# Nanobody substitutions against a CBS-domain protein

The surface that this nanobody covers is formed by two parts of its target, a signal-transduction protein with CBS domains from Thermoprotei. One is the N-terminal segment, mostly loop with a short helical turn, which offers exposed backbone and aromatic side chains. The other is a helical stretch near the C-terminus, where acidic and aliphatic residues lie side by side.

Target sequence: MSEEYLLKAYDIMTPEIRFIDKNSPIKEAALRMINEGIGALIVVDQEGPIGIVTKRDIIWGVLFEKRDPEKEPVEKIMSTPLIMIDSSSDIVQILDLMIRNNISHLPVREGDKVIGMISDMDLLEVFRDVIEIVNARRIKK

Starting nanobody: QLQLVESGGGLVQAGGSMRLSCAASRNYGISQMGWHRQAPGKQRELVAKIRRGKPNYADSVKGRFTISRDNTKNTVYLQMNSLKVEDTAVYYCAAVDVLSMTVYWGQGTQVTVSS

Structure prediction before any mutation:
């Protein structure tokens, strides 16, 4: 029996999730972002995910707030509460949440677990595909 | 309507290899293809997906599985190496059709890894 459904967060997400302990130095977060080519890390404690730290958070915390990146923990600069999107959410819901909260990274949850991440770049790739098909139709006419 | 036909499943010994294939009824409009799996008593999980030649893999299969797509045959492949008993599952092919913004699924194929 074949299935079909409208595109949702589960289909758009990148399944590779990167975590960092809340007590880790800010510098560790920055180095992981550079070395792994990623823009965000989910901050965890013993209970699980509690926030998210981004390149923007690092720039603000270190350059504006003058925090010591070698000594101060990511917990001090992370974004909290953790804003997540449900795996069944559609693309409009994802866009609305990102725009309303001025965020570029959304952890995807299914029940109590984080199962992936959606970035604004993931959405741009979807839109690029749509636009290329629309343009191909117009040229072929 | 997009139809997906999977093939290549079966029984294999641990440490062995297997290649799954999934043929789509058309190529145009399909931006992403991938493989998901569901083991007994577990939720369905993404195994691998490929979009414009860029693959993404679940951590549990990275380095062991390779996804590839042949656009001339409208077919996506999953090469599974170094198979483990925990890889036993029904494997489903999925495709994203951007014309309808719809995800289509195949019927699934059983992969069983014996120790």
């Amino acid at each position: 029996m074949s299935e079909e459904y409208l595109l949702k967060a589960y289909d758009i997400m990148t399944p590779e999730i990167r975590f960092i302990d809340k007590n880790s130095p800010i510098k560790e977060a920055a180095l992981r972002m550079i070395n792994e080519g990623i823009g965000a890390l989910i901050v965890v404690d013993q209970e699980g995910p509690i926030g998210i730290v981004t390149k923007r958070d690092i720039i603000w915390g270190v350059l504006f707030e003058k925090r010591d990146p070698e000594k101060e923990p990511v917990e001090k600069i992370m974004s909290t509460p953790l804003i997540m999107i449900d795996s069944s959410s559609d693309i409009v819901q994802i866009l609305d949440l990102m725009i309303r909260n001025n965020i570029s990274h959304l952890p995807v949850r299914e029940g109590d677990k984080v199962i992936g991440m959606i970035s604004d770049m993931d959405l741009l790739e979807v839109f690029r595909d749509v636009i290329e098909i629309v343009n191909a139709r117009r040229i072929k006419k | 309507q997009l139809q997906l036909v999977e093939s290549g499943g079966g029984l294999v010994q641990a440490g062995g290899s297997m290649r799954l294939s999934c043929a789509a009824s058309r190529n145009y409009g399909i931006s992403q293809m991938g493989w998901h799996r569901q083991a007994p008593g577990k939720q369905r999980e993404l195994v691998a997906k490929i979009r414009r030649g860029k693959p993404n893999y679940a951590d549990s299969v990275k380095g062991r599985f390779t996804i590839s797509r042949d656009n001339t045959k409208n077919t996506v492949y999953l090469q599974m190496n170094s198979l483990k008993v925990e890889d036993t599952a029904v494997y489903y092919c999925a495709a994203v059709d951007v014309l309808s913004m719809t995800v289509y699924w195949g019927q699934g194929t059983q992969v069983t890894v014996s120790s």

All structures and changes in binding described here come from computation, not from measurement. Residues are numbered sequentially along each chain, not by an antibody scheme. Each trial makes a substitution in the best design so far, called the incumbent, and is judged against it.

## Trial 1: V103W

V103W, in CDR3, is predicted to weaken binding greatly. The starting valine rests against target Y5, L7 and D11, while its backbone forms a hydrogen bond with the backbone of Y5. With tryptophan, the nanobody cannot be placed reliably on the target, so there are no new contacts to inspect. A plausible reading is that the broad, rigid indole does not fit the space among these residues. The starting design remains the incumbent.

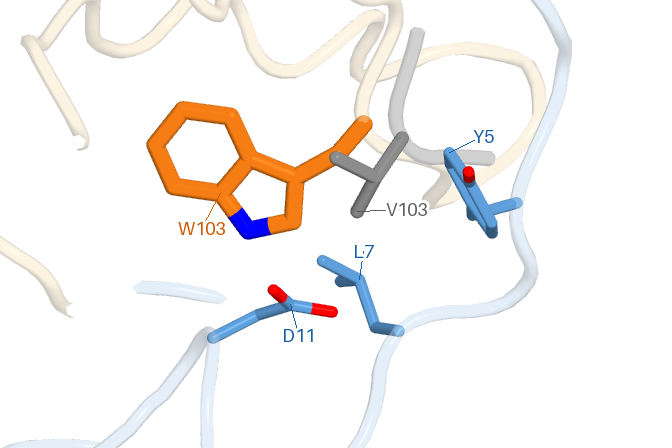
V103W is shown with the old side chain in gray, the new one in orange, and target Y5, L7 and D11 in blue. Throughout, dashed lines are the polar contacts of just the one model drawn; the description keeps to bonds found in a majority of the models.

## Trial 2: G53E

G53E, in CDR2, is computed to be favorable. Neither the glycine nor the glutamate keeps a lasting contact with the target, so the contacts do not explain the gain. The effect could be indirect, since glutamate restricts the backbone more than glycine does and adds a negative charge to a very basic loop. G53E is carried forward.

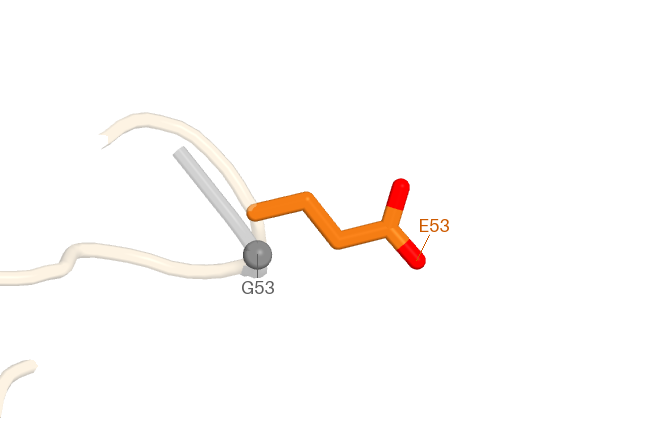
G53E is shown with no target residue near enough to draw.

## Trial 3: V103R

V103R, in CDR3, is predicted to strengthen binding. The valine's contacts with target Y5 and L7 disappear, including the backbone hydrogen bond, but arginine stays against target D11 and forms a salt bridge with it. Elsewhere, binder R51 gains a hydrogen bond to the backbone of target I12, and binder R44 takes over from L46 in bonding to target Y10. Binder R44 also loses its salt bridge with target E3, and binder Q32 its bond to the backbone of target D11.

Arginine is large, like tryptophan, so size alone cannot separate the two results. Its flexibility and its charge, complementary to the nearby aspartate, probably do. The incumbent becomes G53E/V103R.

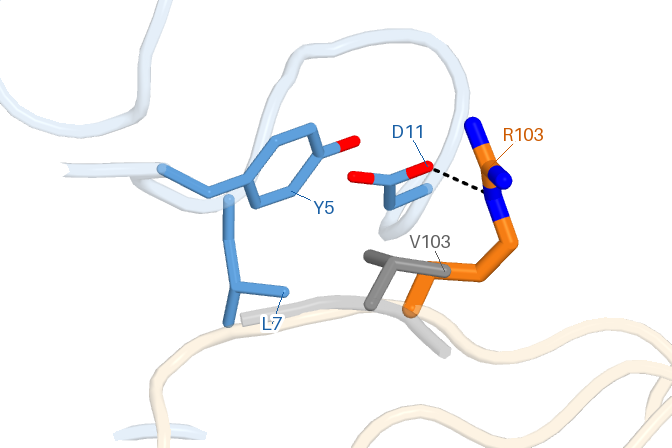
V103R is shown beside target Y5, L7 and D11.

## Trial 4: Y57W

Y57W, in CDR2, is computed to be strongly unfavorable. Tyrosine only grazes target P15 and E16, and tryptophan gets no more purchase on them. Across the interface, binder M101 loses contact with target L6. These small changes hardly account for so large a penalty, although the bigger ring may disturb how CDR2 sits. The incumbent keeps Y57.

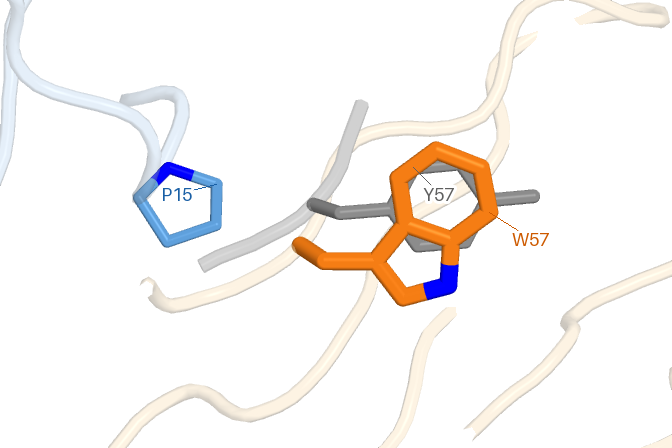
Y57W is shown next to target P15.

## Trial 5: Q32H

Q32H, in CDR1, leaves predicted binding about the same. The glutamine lies at the edge of contact with target D11, I12 and V126, whereas the histidine ring settles against I12 and V126. Binder K49 also gains contact with target M13. In exchange, the hydrogen bonds from binder R44 to target Y10 and from binder R51 to target I12 are lost, and binder M101 leaves target L6. Gains and losses appear to cancel, and the substitution is not kept.

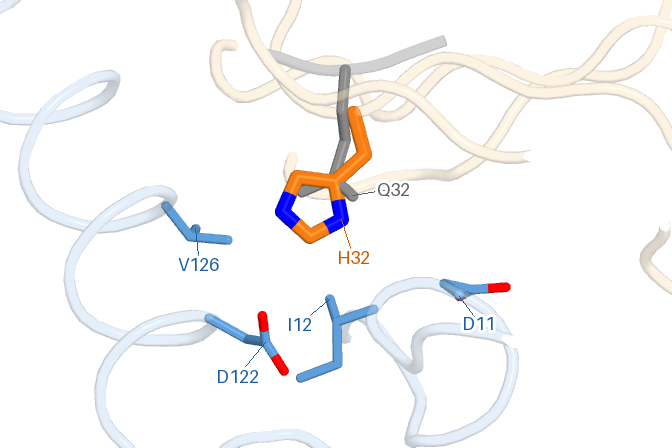
Q32H is shown with target D11, I12, D122 and V126.

## Trial 6: V98R

V98R, in CDR3, is predicted to weaken binding severely. The valine sits against D129 and V130 on the target's helix, and the arginine variant yields no trustworthy model of the complex. Although target D129 and E132 offer negative charge nearby, this spot probably needs a compact, nonpolar side chain that can lie close to the helix. V98 stays.

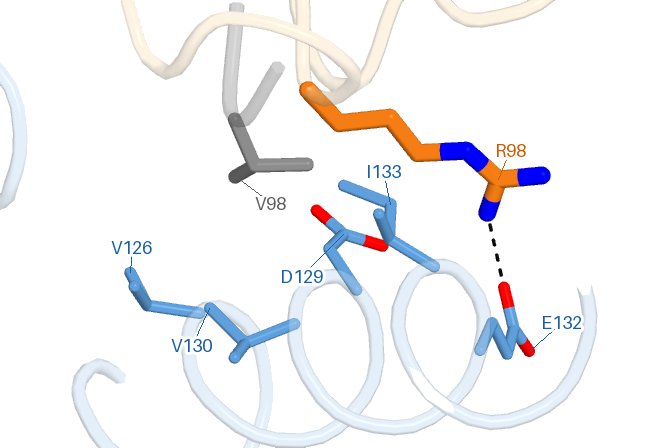
V98R is shown with target V126, D129, V130, E132 and I133.

## Trial 7: R52Q

In CDR2, R52Q is computed to be highly unfavorable. The arginine forms salt bridges with target D129 and E132 and lies along target R128, despite their like charges. Glutamine manages only a hydrogen bond to D129. Binder K49 gains contact with target T14, but binder R51 draws back from target D122 and binder M101 from target L6. A neutral amide seems a poor replacement for a cation between these carboxylates, and the incumbent is unchanged.

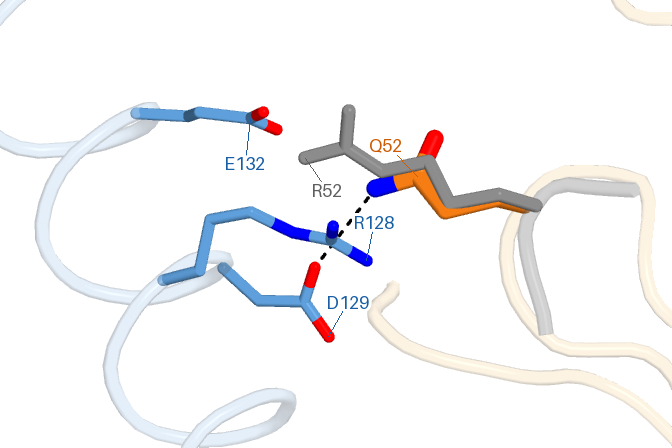
R52Q is shown facing target R128, D129 and E132.

## Trial 8: R51L

R51L, also in CDR2, is predicted to weaken binding sharply. In the incumbent, this arginine pairs with the carboxylates of target D122 and E125 and donates a hydrogen bond to the backbone of target I12, linking the two parts of the covered surface. With leucine, no dependable bound arrangement emerges. A shorter hydrocarbon side chain can supply none of those polar interactions, which is the likely cause. R51 is retained.

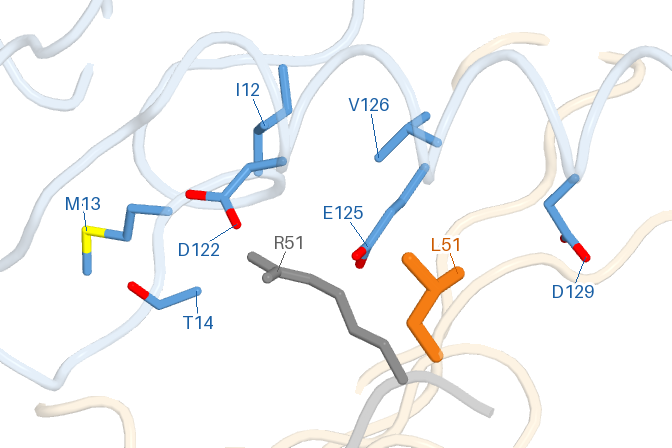
R51L is shown among target I12, M13, T14, D122, E125, V126 and D129.

## Trial 9: R52N

R52N is computed to be very unfavorable. Asparagine forms a hydrogen bond with target R128, but the salt bridges to D129 and E132 are gone. The neighboring binder R51 loses its bond to target I12 and its close fit against D122, while binder Q32 regains its bond to the backbone of target D11. Together with R52Q, this suggests that hydrogen bonding cannot stand in for positive charge at position 52. The arginine stays.

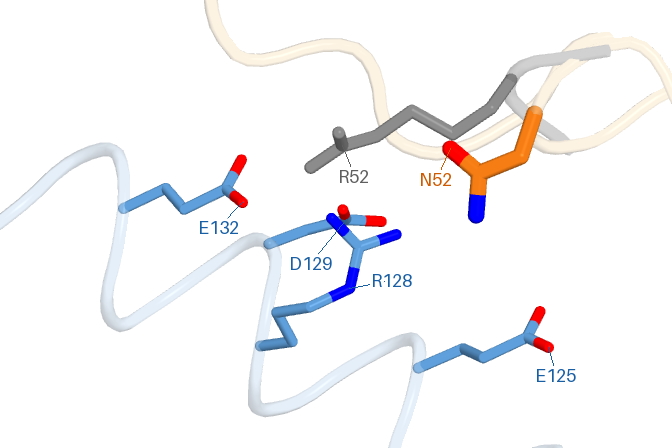
R52N is shown with target E125, R128, D129 and E132.

## Trial 10: Y57M

Y57M is computed to be roughly neutral. Methionine, like tyrosine, only skims target P15 and E16. Binder L46 gains contact with target T14, and the backbone of binder R44 loses its hydrogen bond to target Y10. The aromatic ring at position 57 therefore looks dispensable, but this flexible replacement brings no clear benefit and is not adopted.

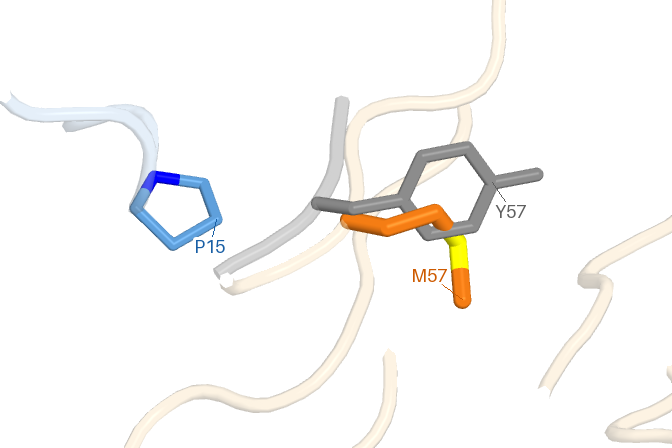
Y57M is shown next to target P15.

## Trial 11: G29V

G29V, in CDR1, is predicted to weaken binding by a large margin. The glycine makes only glancing contact with target I133, and the valine variant has no well-defined position on the target. Glycine fits tight spaces and adopts backbone angles that are difficult for a β-branched residue, so either crowding or a distorted loop could be responsible. The incumbent keeps G29.

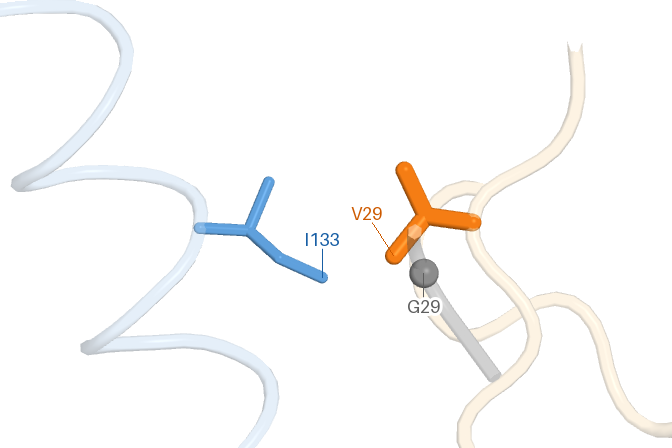
G29V is shown near target I133.

## Trial 12: T102V

The CDR3 substitution T102V is computed to be strongly unfavorable. Threonine lies against target Y5, whereas valine meets target E3 and E4 instead. The changes extend to CDR2: binder K49 and R51 lose their hydrogen bonds to the backbone of target D11 and I12, respectively, and R51 loosens against target D122. Binder Q32 gains a bond to the D11 backbone.

Threonine and valine have nearly the same shape, so the hydroxyl may help hold CDR3 in position along the target's N-terminal segment. T102 stays.

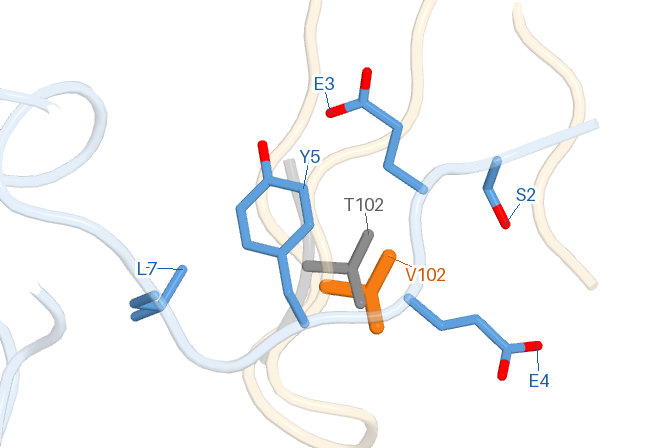
T102V is shown with target S2, E3, E4, Y5 and L7.

## Trial 13: Y57I

Y57I is predicted to strengthen binding. Where tyrosine was only marginally in touch with the target, the isoleucine residue forms a hydrogen bond to target E16 through its backbone. Its neighbors engage too: binder N56 rests against E16 and bonds to it, and binder A58 meets target P15. The salt bridge between binder K62 and target E16 is lost.

Since the new contacts come from backbone and neighbors, isoleucine probably acts by shaping this stretch of CDR2. Its β-branching favors an extended backbone and sets it apart from tyrosine, tryptophan and methionine. The incumbent becomes G53E/Y57I/V103R.

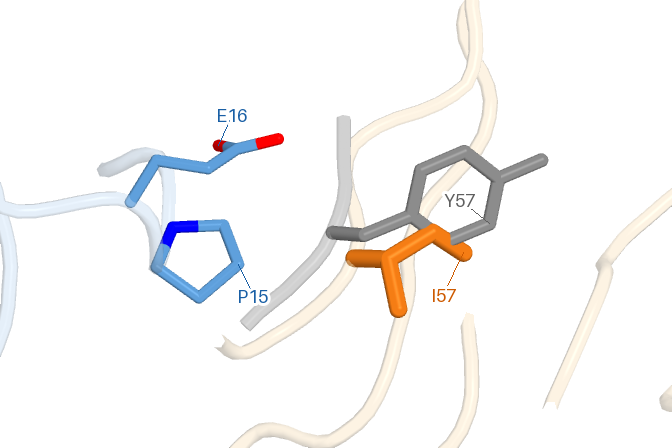
Y57I is shown beside target P15 and E16.

## Trial 14: R52K

R52K is predicted to weaken binding. Lysine preserves the salt bridges with target D129 and E132, which may be why the penalty is milder than those of the neutral amides. It no longer lies along target R128, giving up that contact along with the close approach of like charges, and binder Y28 loses touch with target I133. The lost packing may contribute to the cost in this background. The incumbent keeps R52.

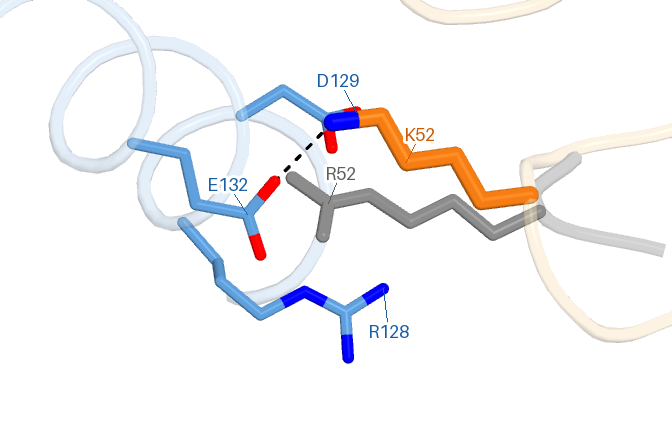
R52K is shown with target R128, D129 and E132.

## Trial 15: P55T

P55T, in CDR2, is computed to be favorable. Proline and threonine alike only brush target E16, and no contacts change elsewhere, so the interface offers no direct explanation. Removing the proline ring may let the backbone settle more comfortably. P55T joins G53E, Y57I and V103R in the incumbent.

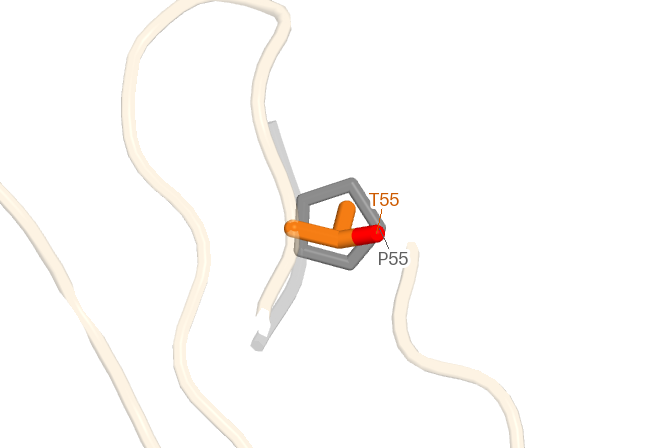
P55T is shown with no target residue close enough to include.

## Trial 16: S100L

S100L, in CDR3, is predicted to weaken binding greatly. Serine makes slight contact with target Y5, and leucine finds no stable partner on the target. Hydrogen bonds shift across the interface: binder S31 loses its bond to target D129, binder K49 trades the backbone of target D11 for that of I12, and binder Q32 and R44 gain bonds to target D11 and Y10, respectively. Binder L46 also leaves target T14.

No single change clearly explains the penalty, but a small polar residue may suit this part of the loop better than a bulky hydrophobic one. S100 is retained.

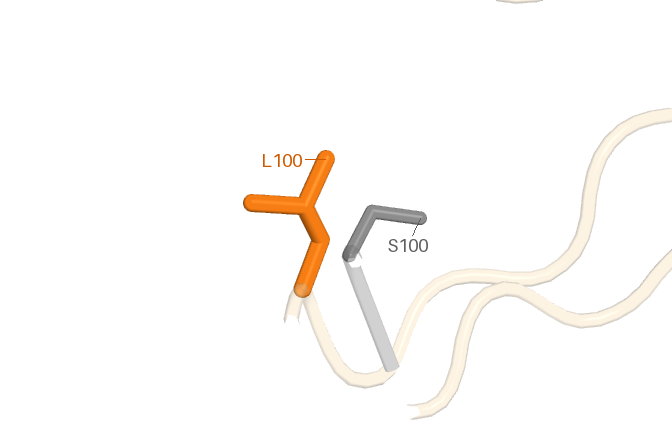
S100L is shown with no target residue within drawing range.

## Trial 17: A58S

A58S, in CDR2, makes no appreciable difference to predicted binding. Serine rests on target P15 as alanine does, and its hydroxyl adds no hydrogen bond to the target. Either small side chain seems adequate, and the incumbent keeps alanine.

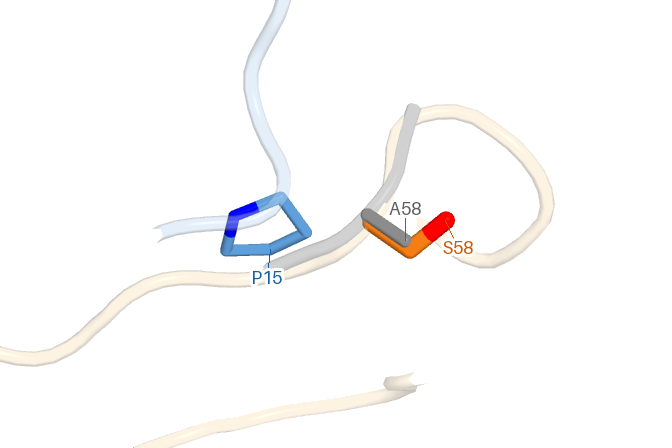
A58S is shown against target P15.

## Trial 18: R52K

R52K, now made in an incumbent that carries P55T, is computed to be about neutral. Lysine again holds the salt bridges with target D129 and E132 and gives up the packing against R128, though it stays near that residue's positive charge. This time no contact is lost elsewhere.

The contrast with trial 14 may reflect the altered loop or simply variation between predictions. Across all the variants at position 52, positive charge appears to matter most, with arginine the more dependable way to supply it. The incumbent is unchanged.

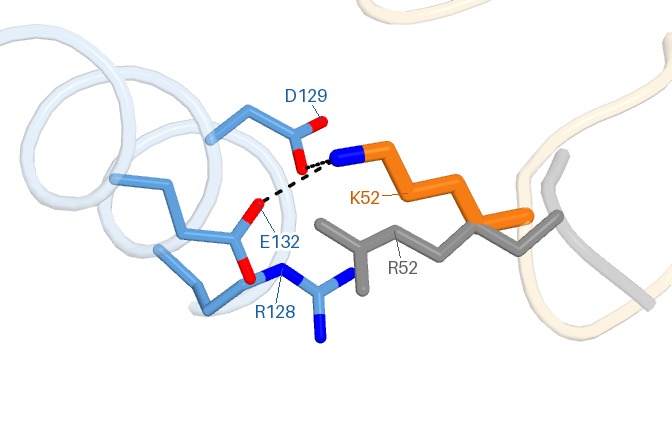
R52K is shown alongside target R128, D129 and E132.

## Final design: G53E/P55T/Y57I/V103R

The best design overall is the incumbent from trial 15, which is predicted to bind much more strongly than the starting nanobody. Its interface is modelled with confidence.

Final sequence: QLQLVESGGGLVQAGGSMRLSCAASRNYGISQMGWHRQAPGKQRELVAKIRREKTNIADSVKGRFTISRDNTKNTVYLQMNSLKVEDTAVYYCAAVDVLSMTRYWGQGTQVTVSS

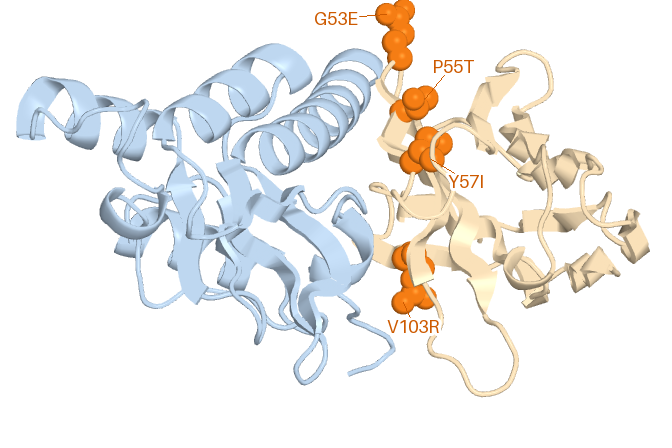
The whole final complex is shown with the target in pale blue, the binder in pale orange, and the side chains of G53E/P55T/Y57I/V103R as orange spheres.

## What this target wants from a binder

The predictions favor positive charges placed where they can reach the target's carboxylates. Binder R51 pairs with target D122 and E125, binder R52 with target D129 and E132, and binder R103 with target D11. Binder K54 also pairs with target E125 in the final model, although that position is untested.

Around these charges, the modelled interface relies on close nonpolar fit and on bonds to exposed backbone. Binder V98 lies against target V130, and binder Y28 and L99 cover target I133. Along the N-terminal segment, binder K49 and M101 bond to the target's backbone, while framework H36 and W105 meet target Y10. Of these binder positions only 98 is probed, and there the compact valine is much preferred to arginine.

Residues with little side-chain contact matter as well, probably through loop shape. In the binder, the predictions favor glutamate at 53, threonine at 55 and isoleucine at 57, and they accept alanine or serine at 58. They argue against neutral replacements for R51 or R52, tryptophan at 57 or 103, and hydrophobic replacements for G29, S100 or T102.